Interviewer: How does a nanobody grip a site where greasy side chains lie among charged ones and exposed strand backbone? The target is a cupin domain-containing protein from Flavobacteriaceae.

Target sequence: MNKNSITDIPIKGLNVTKIFTTDSTETLLISLEKGETFPTHTSPKTTLLVVLEGKIDFHIENKIVTLAKHQCYSFEKNIEHYVTAHKNSRFLIIR

Starting nanobody: EVQLLESGGGLVQPGGSLRLSCAASGRTIDDYIIGWFRQAPGKGREFVATIIVIVDIKYYGDSVKGRFTISRDNSKNTAYLQMNSLRAEDTAVYYCAAFPEDSDPKVLNPDDAYWGQGTQVTVSS

Here is the predicted structure of the unmutated complex.
């Protein structure tokens, strides 16, 4: 496994990068520019979201969960959700 | 290196439907943004649809939104373009492309992609 810096990926628009994968797990890095949307989708697995920097609104089941740096939120598979960014943000999707 | 093979093109009447397939080999489609593009005679290549495969996020060109659906089947390492309510203006060679996963799906660079050879779709009475 090679050492990489998460901050080498600039925060512009929406970027989805697979940073670690095994047969059973994957970790995605999401970079989301202020005012951009990570559109509605579902996860095929129970998922942990971890905010590395910035501030996001996580929209799920008609509620909004606001998450800032170092906050975490978990959610079940097959539930529609989307994310909006209050400021330039990076977060992990671990599933 | 990913290799892409399109299929499913043909002749169809206006209002009809076709499903195009983009079978990938060499790499999993999860590693890519998969796009469909088309080129009508005498025209430039037009964006049709993309999918960020790993998160199943889809984008469509304005001329096809509501009529076309991009999808994938990871067990077959294949992406699809379901084309409904076809019109004469949809006549083109349709190309599948695989872009690096870290690409901006709204500003794709054709030079960064692996391309298939294309499949002809003709919509005619």
């Amino acid at each position: 496994m090679n050492k990489n810096s998460i901050t080498d990926i600039p925060i512009k628009g929406l970027n989805v990068t697979k940073i670690f994968t095994t047969d059973s797990t994957e970790t995605l890095l999401i970079s989301l520019e202020k005012g951009e949307t990570f559109p509605t989708h579902t996860s095929p697995k129970t998922t942990l979201l971890v905010v590395l920097e910035g501030k996001i609104d996580f929209h799920i089941e008609n509620k909004i969960v606001t998450l800032a740096k170092h906050q975490c939120y978990s959610f079940e598979k097959n539930i529609e959700h989307y994310v909006t960014a209050h400021k330039n943000s990076r977060f992990l999707i671990i599933r | 290196e990913v290799q892409l093979l399109e299929s499913g093109g043909g002749l169809v009447q206006p209002g009809g439907s076709l499903r195009l397939s983009c079978a990938a080999s060499g790499r999993t489609i999860d590693d890519y943004i998969i796009g469909w593009f088309r080129q009508a005679p005498g025209k430039g290549r037009e964006f049709v649809a993309t999918i960020i495969v790993i998160v199943d996020i889809k984008y469509y060109g304005d001329s096809v939104k509501g009529r076309f659906t991009i999808s994938r089947d990871n067990s077959k390492n294949t992406a699809y373009l379901q084309m409904n309510s076809l019109r004469a203006e949809d006549t083109a060679v349709y190309y599948c492309a695989a872009f690096p996963e870290d690409s901006d799906p709204k500003v794709l660079n054709p030079d960064d992609a692996y391309w298939g050879q294309g499949t002809q779709v003709t919509v005619s009475s």

Designer: It has to match each kind of surface, here with its three CDR loops. Every structure and binding effect we discuss is computed, not measured. Numbering is sequential along each chain, not an antibody scheme.

Interviewer: The first design combines D31→G and E101→R. Binder D31 forms a salt bridge with target K18, while E101 packs against that lysine and hydrogen-bonds to its backbone. Would it bind less well than the start?

Designer: Yes, far less well in the prediction, with no reliable binding pose. Removing two acids and putting a positive charge beside a lysine is probably a poor match.

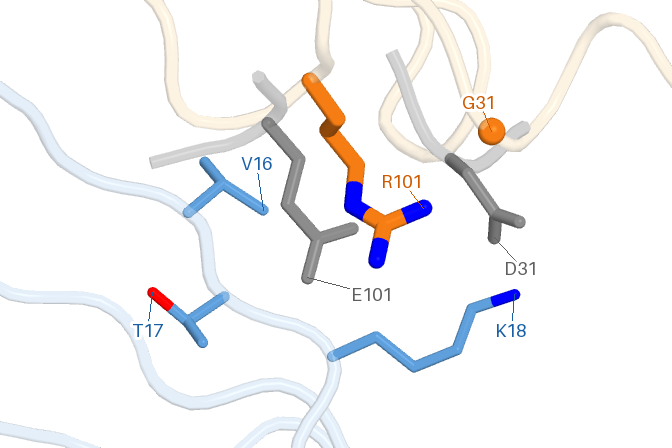
E101→R and D31→G near target V16, T17 and K18, with old side chains gray, new ones orange and target residues blue. Each close-up shows one of several predicted models, with close polar atoms joined by dashes; some don't hold up in repeat predictions, and the text doesn't count them.

Interviewer: The start remains the incumbent, our best so far. D30 grazes target K18; I54 packs against target E26 and L28, its backbone bonding to R95. Should D30→Y with I54→E leave binding intact?

Designer: Predicted binding changes greatly for the worse, and the placement becomes uncertain. The new glutamate may be repelled by target E26, though the tyrosine could also contribute.

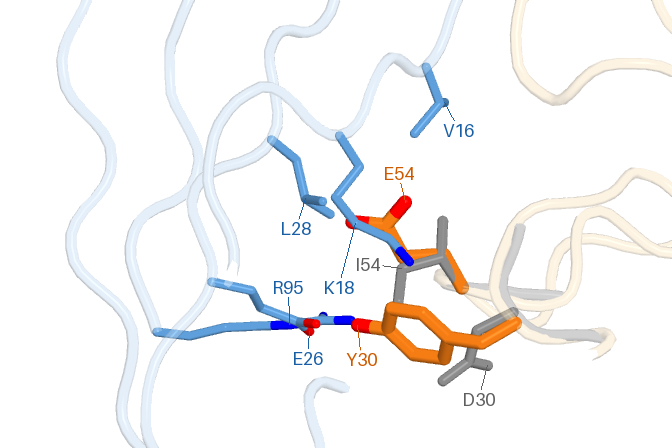
I54→E and D30→Y overlaid on the earlier pose, with target K18, E26, L28 and R95.

Interviewer: What's the verdict on D30→Y with I57→T? In CDR2, I57 rests on target F38, P39 and H41.

Designer: Unfavorable: much weaker predicted binding and no dependable pose. Threonine offers those rings less hydrocarbon, but D30→Y again clouds the cause.

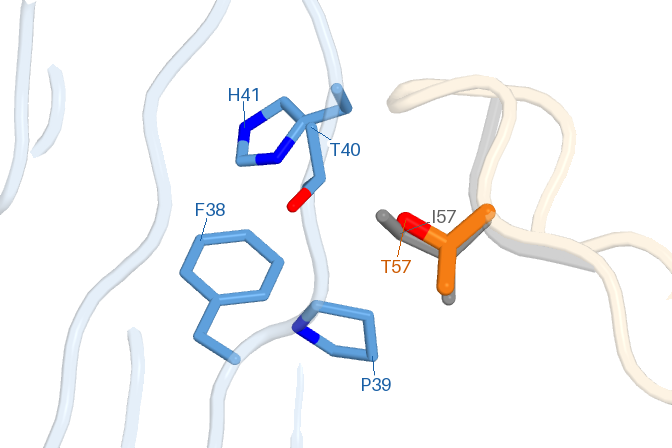
I57→T overlaid on the earlier pose, with target F38, P39 and H41.

Interviewer: Suppose someone swaps in I57→K at that same patch, plus Y59→S, where the tyrosine brushes target L14 and P39. An upgrade?

Designer: No, a steep predicted downgrade, without a convincing complex. Both substitutions put polar groups against a largely nonpolar surface, which may explain it.

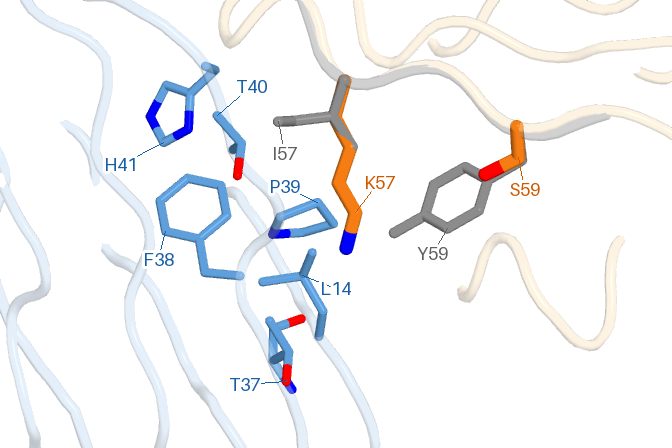
I57→K and Y59→S overlaid on the earlier pose, with target L14, F38, P39 and H41.

Interviewer: V55 nestles against target V16 and F38, near I57. Can V55→I with I57→F out-bind the incumbent?

Designer: No, it is predicted to fall far short, with no settled pose. Both residues stay hydrophobic but grow, so shape may matter as much as greasiness.

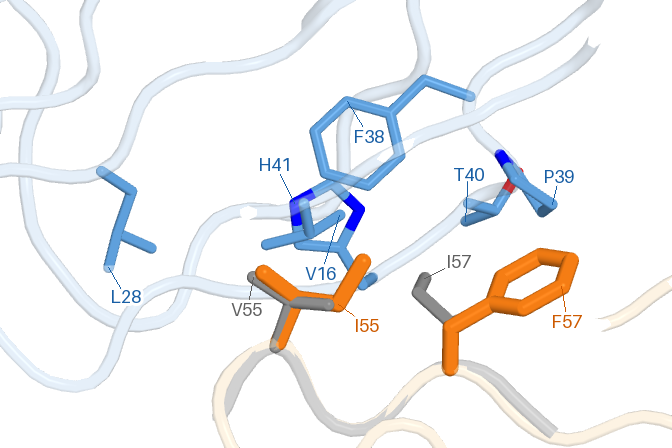
V55→I and I57→F overlaid on the earlier pose, with target V16, L28, F38 and H41.

Interviewer: What follows from I54→P with I57→G, at the contacts with target L28 and F38?

Designer: Decline. The predicted loss is large and the docking unresolved. Proline constrains a backbone that bonds to target R95, and glycine removes a packing side chain; either could be responsible.

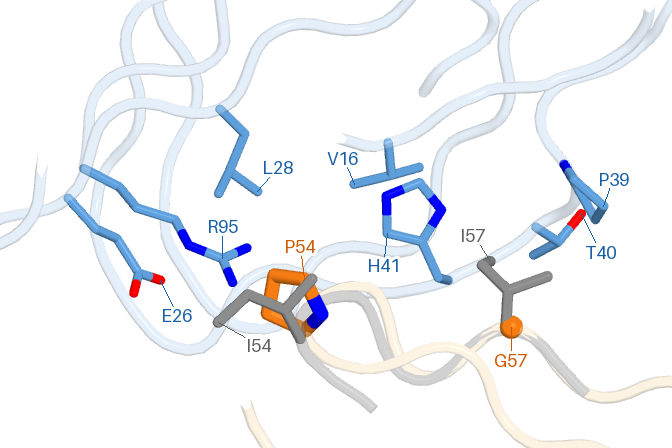
I54→P and I57→G overlaid on the earlier pose, with target L28, P39, H41 and R95.

Interviewer: In CDR3, E101 lies against target K18, and D104 has no steady partner. Would E101→Q with D104→N bind less well?

Designer: No, it is predicted to bind better, and becomes the incumbent. Q101 keeps the hydrogen bond to the backbone of target K18 and packs on V16 and T17, while N104 finds no lasting contact. That bond apparently needs no negative charge, though the two substitutions share the credit.

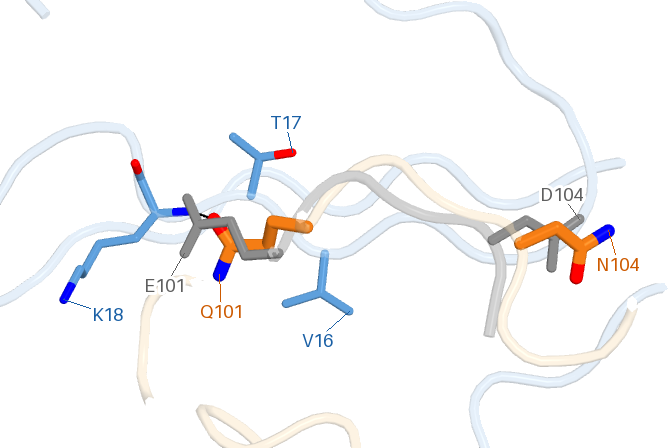
E101→Q and D104→N, with target V16, T17 and K18.

Interviewer: I52 packs against target V16, and D30 skims K18. Should I expect D30→P with I52→Y to change binding?

Designer: Yes, much for the worse in the model, which finds no trustworthy pose. Tyrosine may be too bulky there, or proline may distort CDR1.

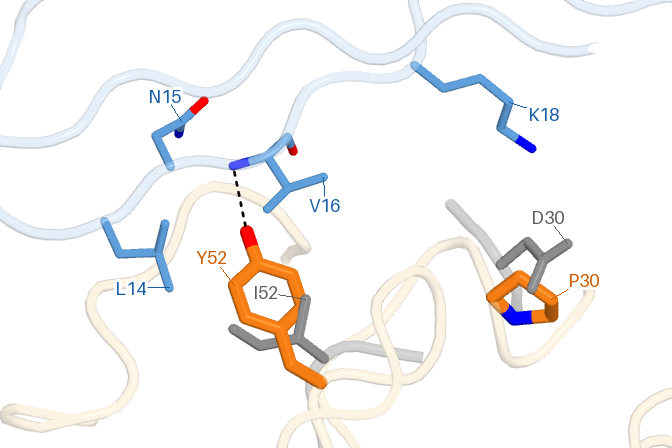
I52→Y and D30→P, with target L14, V16 and K18.

Interviewer: What's the verdict on Y59→W with P105→N? Both old residues only brush target L14, and Y59 also P39.

Designer: Favorable: stronger predicted binding, so both carry forward. W59 packs on target L14 and P39, probably helped by its broader ring. N105 packs on L14 and hydrogen-bonds to its backbone, including through its own backbone, where proline has no NH to donate. Binder I52 also reaches L14, and the backbones of Q101 and S103 bond to target N15.

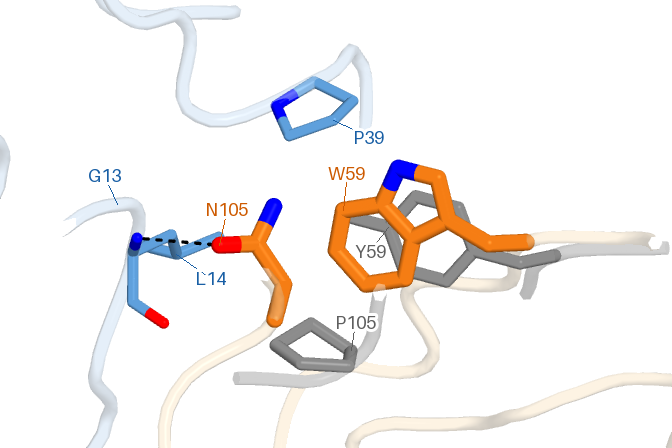
Y59→W and P105→N, with target G13, L14 and P39.

Interviewer: V107 leans on target K12. Would V107→D be an upgrade?

Designer: Yes, a predicted upgrade, and the new incumbent. D107 keeps the packing and adds a salt bridge to K12. With only one substitution, that charge pairing is the likely reason.

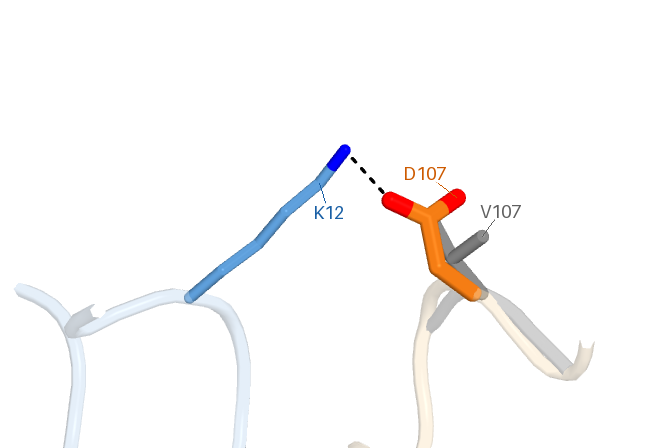
V107→D beside target K12.

Interviewer: I54 now touches target V16, E26 and L28, and the backbone of D102 bonds to target N15. Can I54→V with D102→T out-bind the incumbent?

Designer: It can, by prediction, and it takes over. V54 packs only on L28, keeping the backbone bond to target R95, and T102 keeps the bond to N15. Binder D30 gains a salt bridge with target K18, though it also nears the like-charged E26. A subtle repositioning may help, but the contacts don't say which substitution matters.

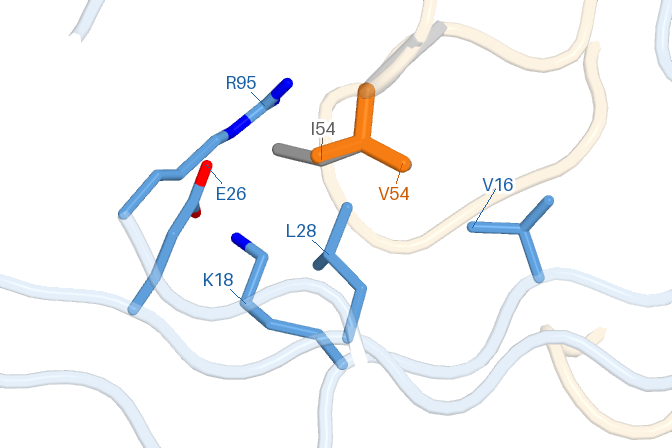
I54→V, with target V16, E26, L28 and R95.

Interviewer: N105 packs on target L14 and bonds to its backbone. A verdict on N105→P?

Designer: Decline, as predicted. Proline loses those hydrogen bonds and only grazes L14. Binder I52 loses L14 too, Q101 its backbone bond to target T17, and N104 the packing it has picked up on K12. This lone reversal suggests that N105 anchors the loop, so it stays.

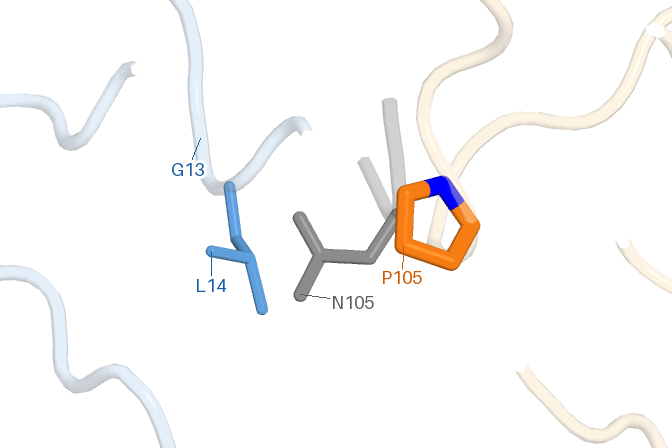
N105→P, with target G13 and L14.

Interviewer: Would V55→R with N105→A bind less well? They alter the contacts with target V16 and F38, and with L14.

Designer: Yes, predicted binding is far weaker, with no credible pose. Arginine probably fits that nonpolar spot badly, and alanine lacks asparagine's hydrogen-bonding side chain.

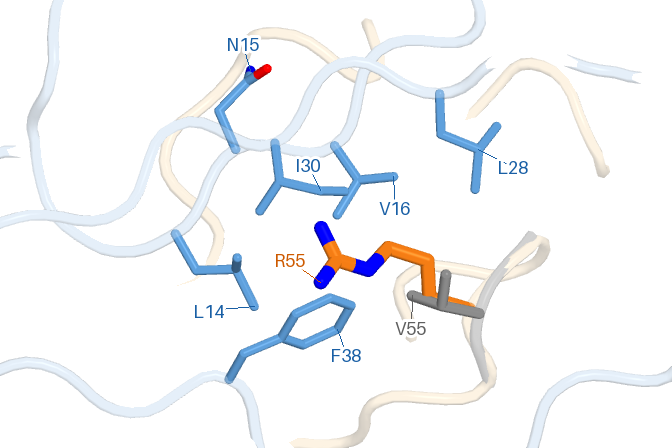
V55→R overlaid on the earlier pose, with target V16, L28 and F38.

Interviewer: Neither T28 nor K58 steadily touches the target. Should T28→P with K58→P leave binding intact?

Designer: Yes, it is predicted to stay about the same. The prolines make no steady contact either, and the incumbent stands.

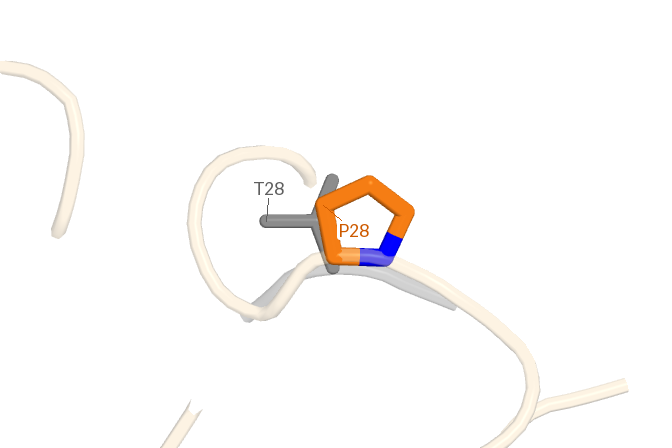
T28→P, with no target residue close enough to draw.

Interviewer: What's the verdict on D31→G with N104→I? D31 pairs with target K18, and N104 packs on K12.

Designer: Unfavorable: much weaker predicted binding. I104 still packs on K12, but G31 loses the salt bridge and binder K106 slips off target G13. The missing bridge is the likelier cause, though D31→G never appears alone.

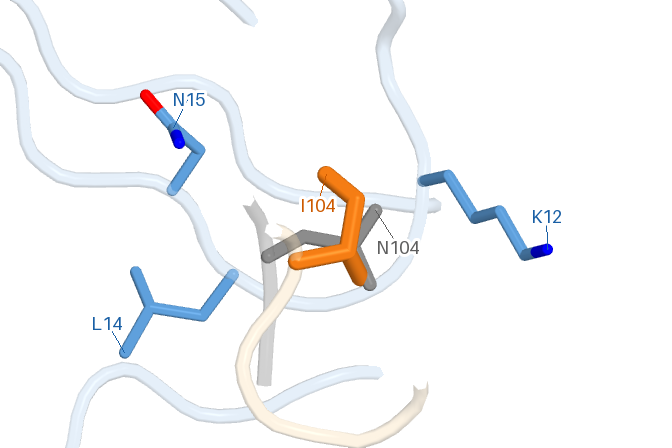
N104→I, with target K12, L14 and N15.

Interviewer: Would T28→P by itself, at that noncontacting position, be an upgrade?

Designer: No, more of a wash in the prediction. P28 stays clear of the target, and the incumbent keeps its threonine.

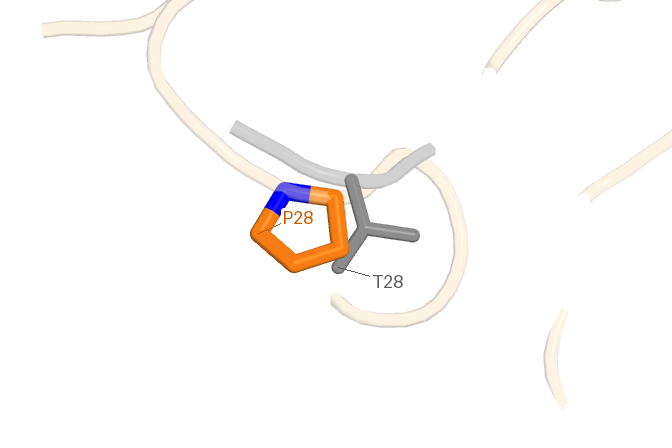
T28→P alone, with no target residue near enough to show.

Interviewer: Which design is best overall?

Designer: The one carrying I54→V, Y59→W, E101→Q, D102→T, D104→N, P105→N and V107→D. It is predicted to bind far better than the start, with moderate confidence in its interface.

Final sequence: EVQLLESGGGLVQPGGSLRLSCAASGRTIDDYIIGWFRQAPGKGREFVATIIVVVDIKWYGDSVKGRFTISRDNSKNTAYLQMNSLRAEDTAVYYCAAFPQTSNNKDLNPDDAYWGQGTQVTVSS

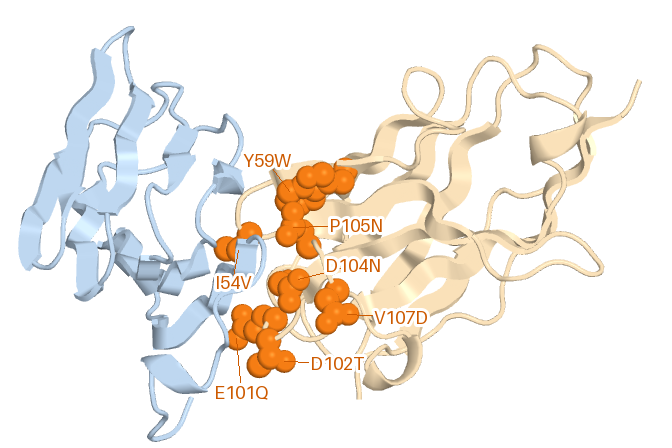
The final complex, target pale blue and binder pale orange, with side chains that differ from the start as orange spheres.

Interviewer: So what does this target want?

Designer: The predictions favor compact, branched hydrophobic residues at binder positions 52, 54, 55 and 57, covering target L14, V16, L28 and F38, with tryptophan at 59 over L14 and P39. In CDR3, they favor neutral polar residues at 101 to 105, hydrogen-bonding along target L14 to K18 largely through backbone, with asparagine at 105. Charges belong where they have partners: binder D30 and D31 with target K18, D107 with K12, and K106 with E36.

They argue against proline at 105. More tentatively, since those substitutions come in pairs, avoid losing the acid at 31 or putting charge, extra bulk or glycine into the hydrophobic cluster from 52 to 57.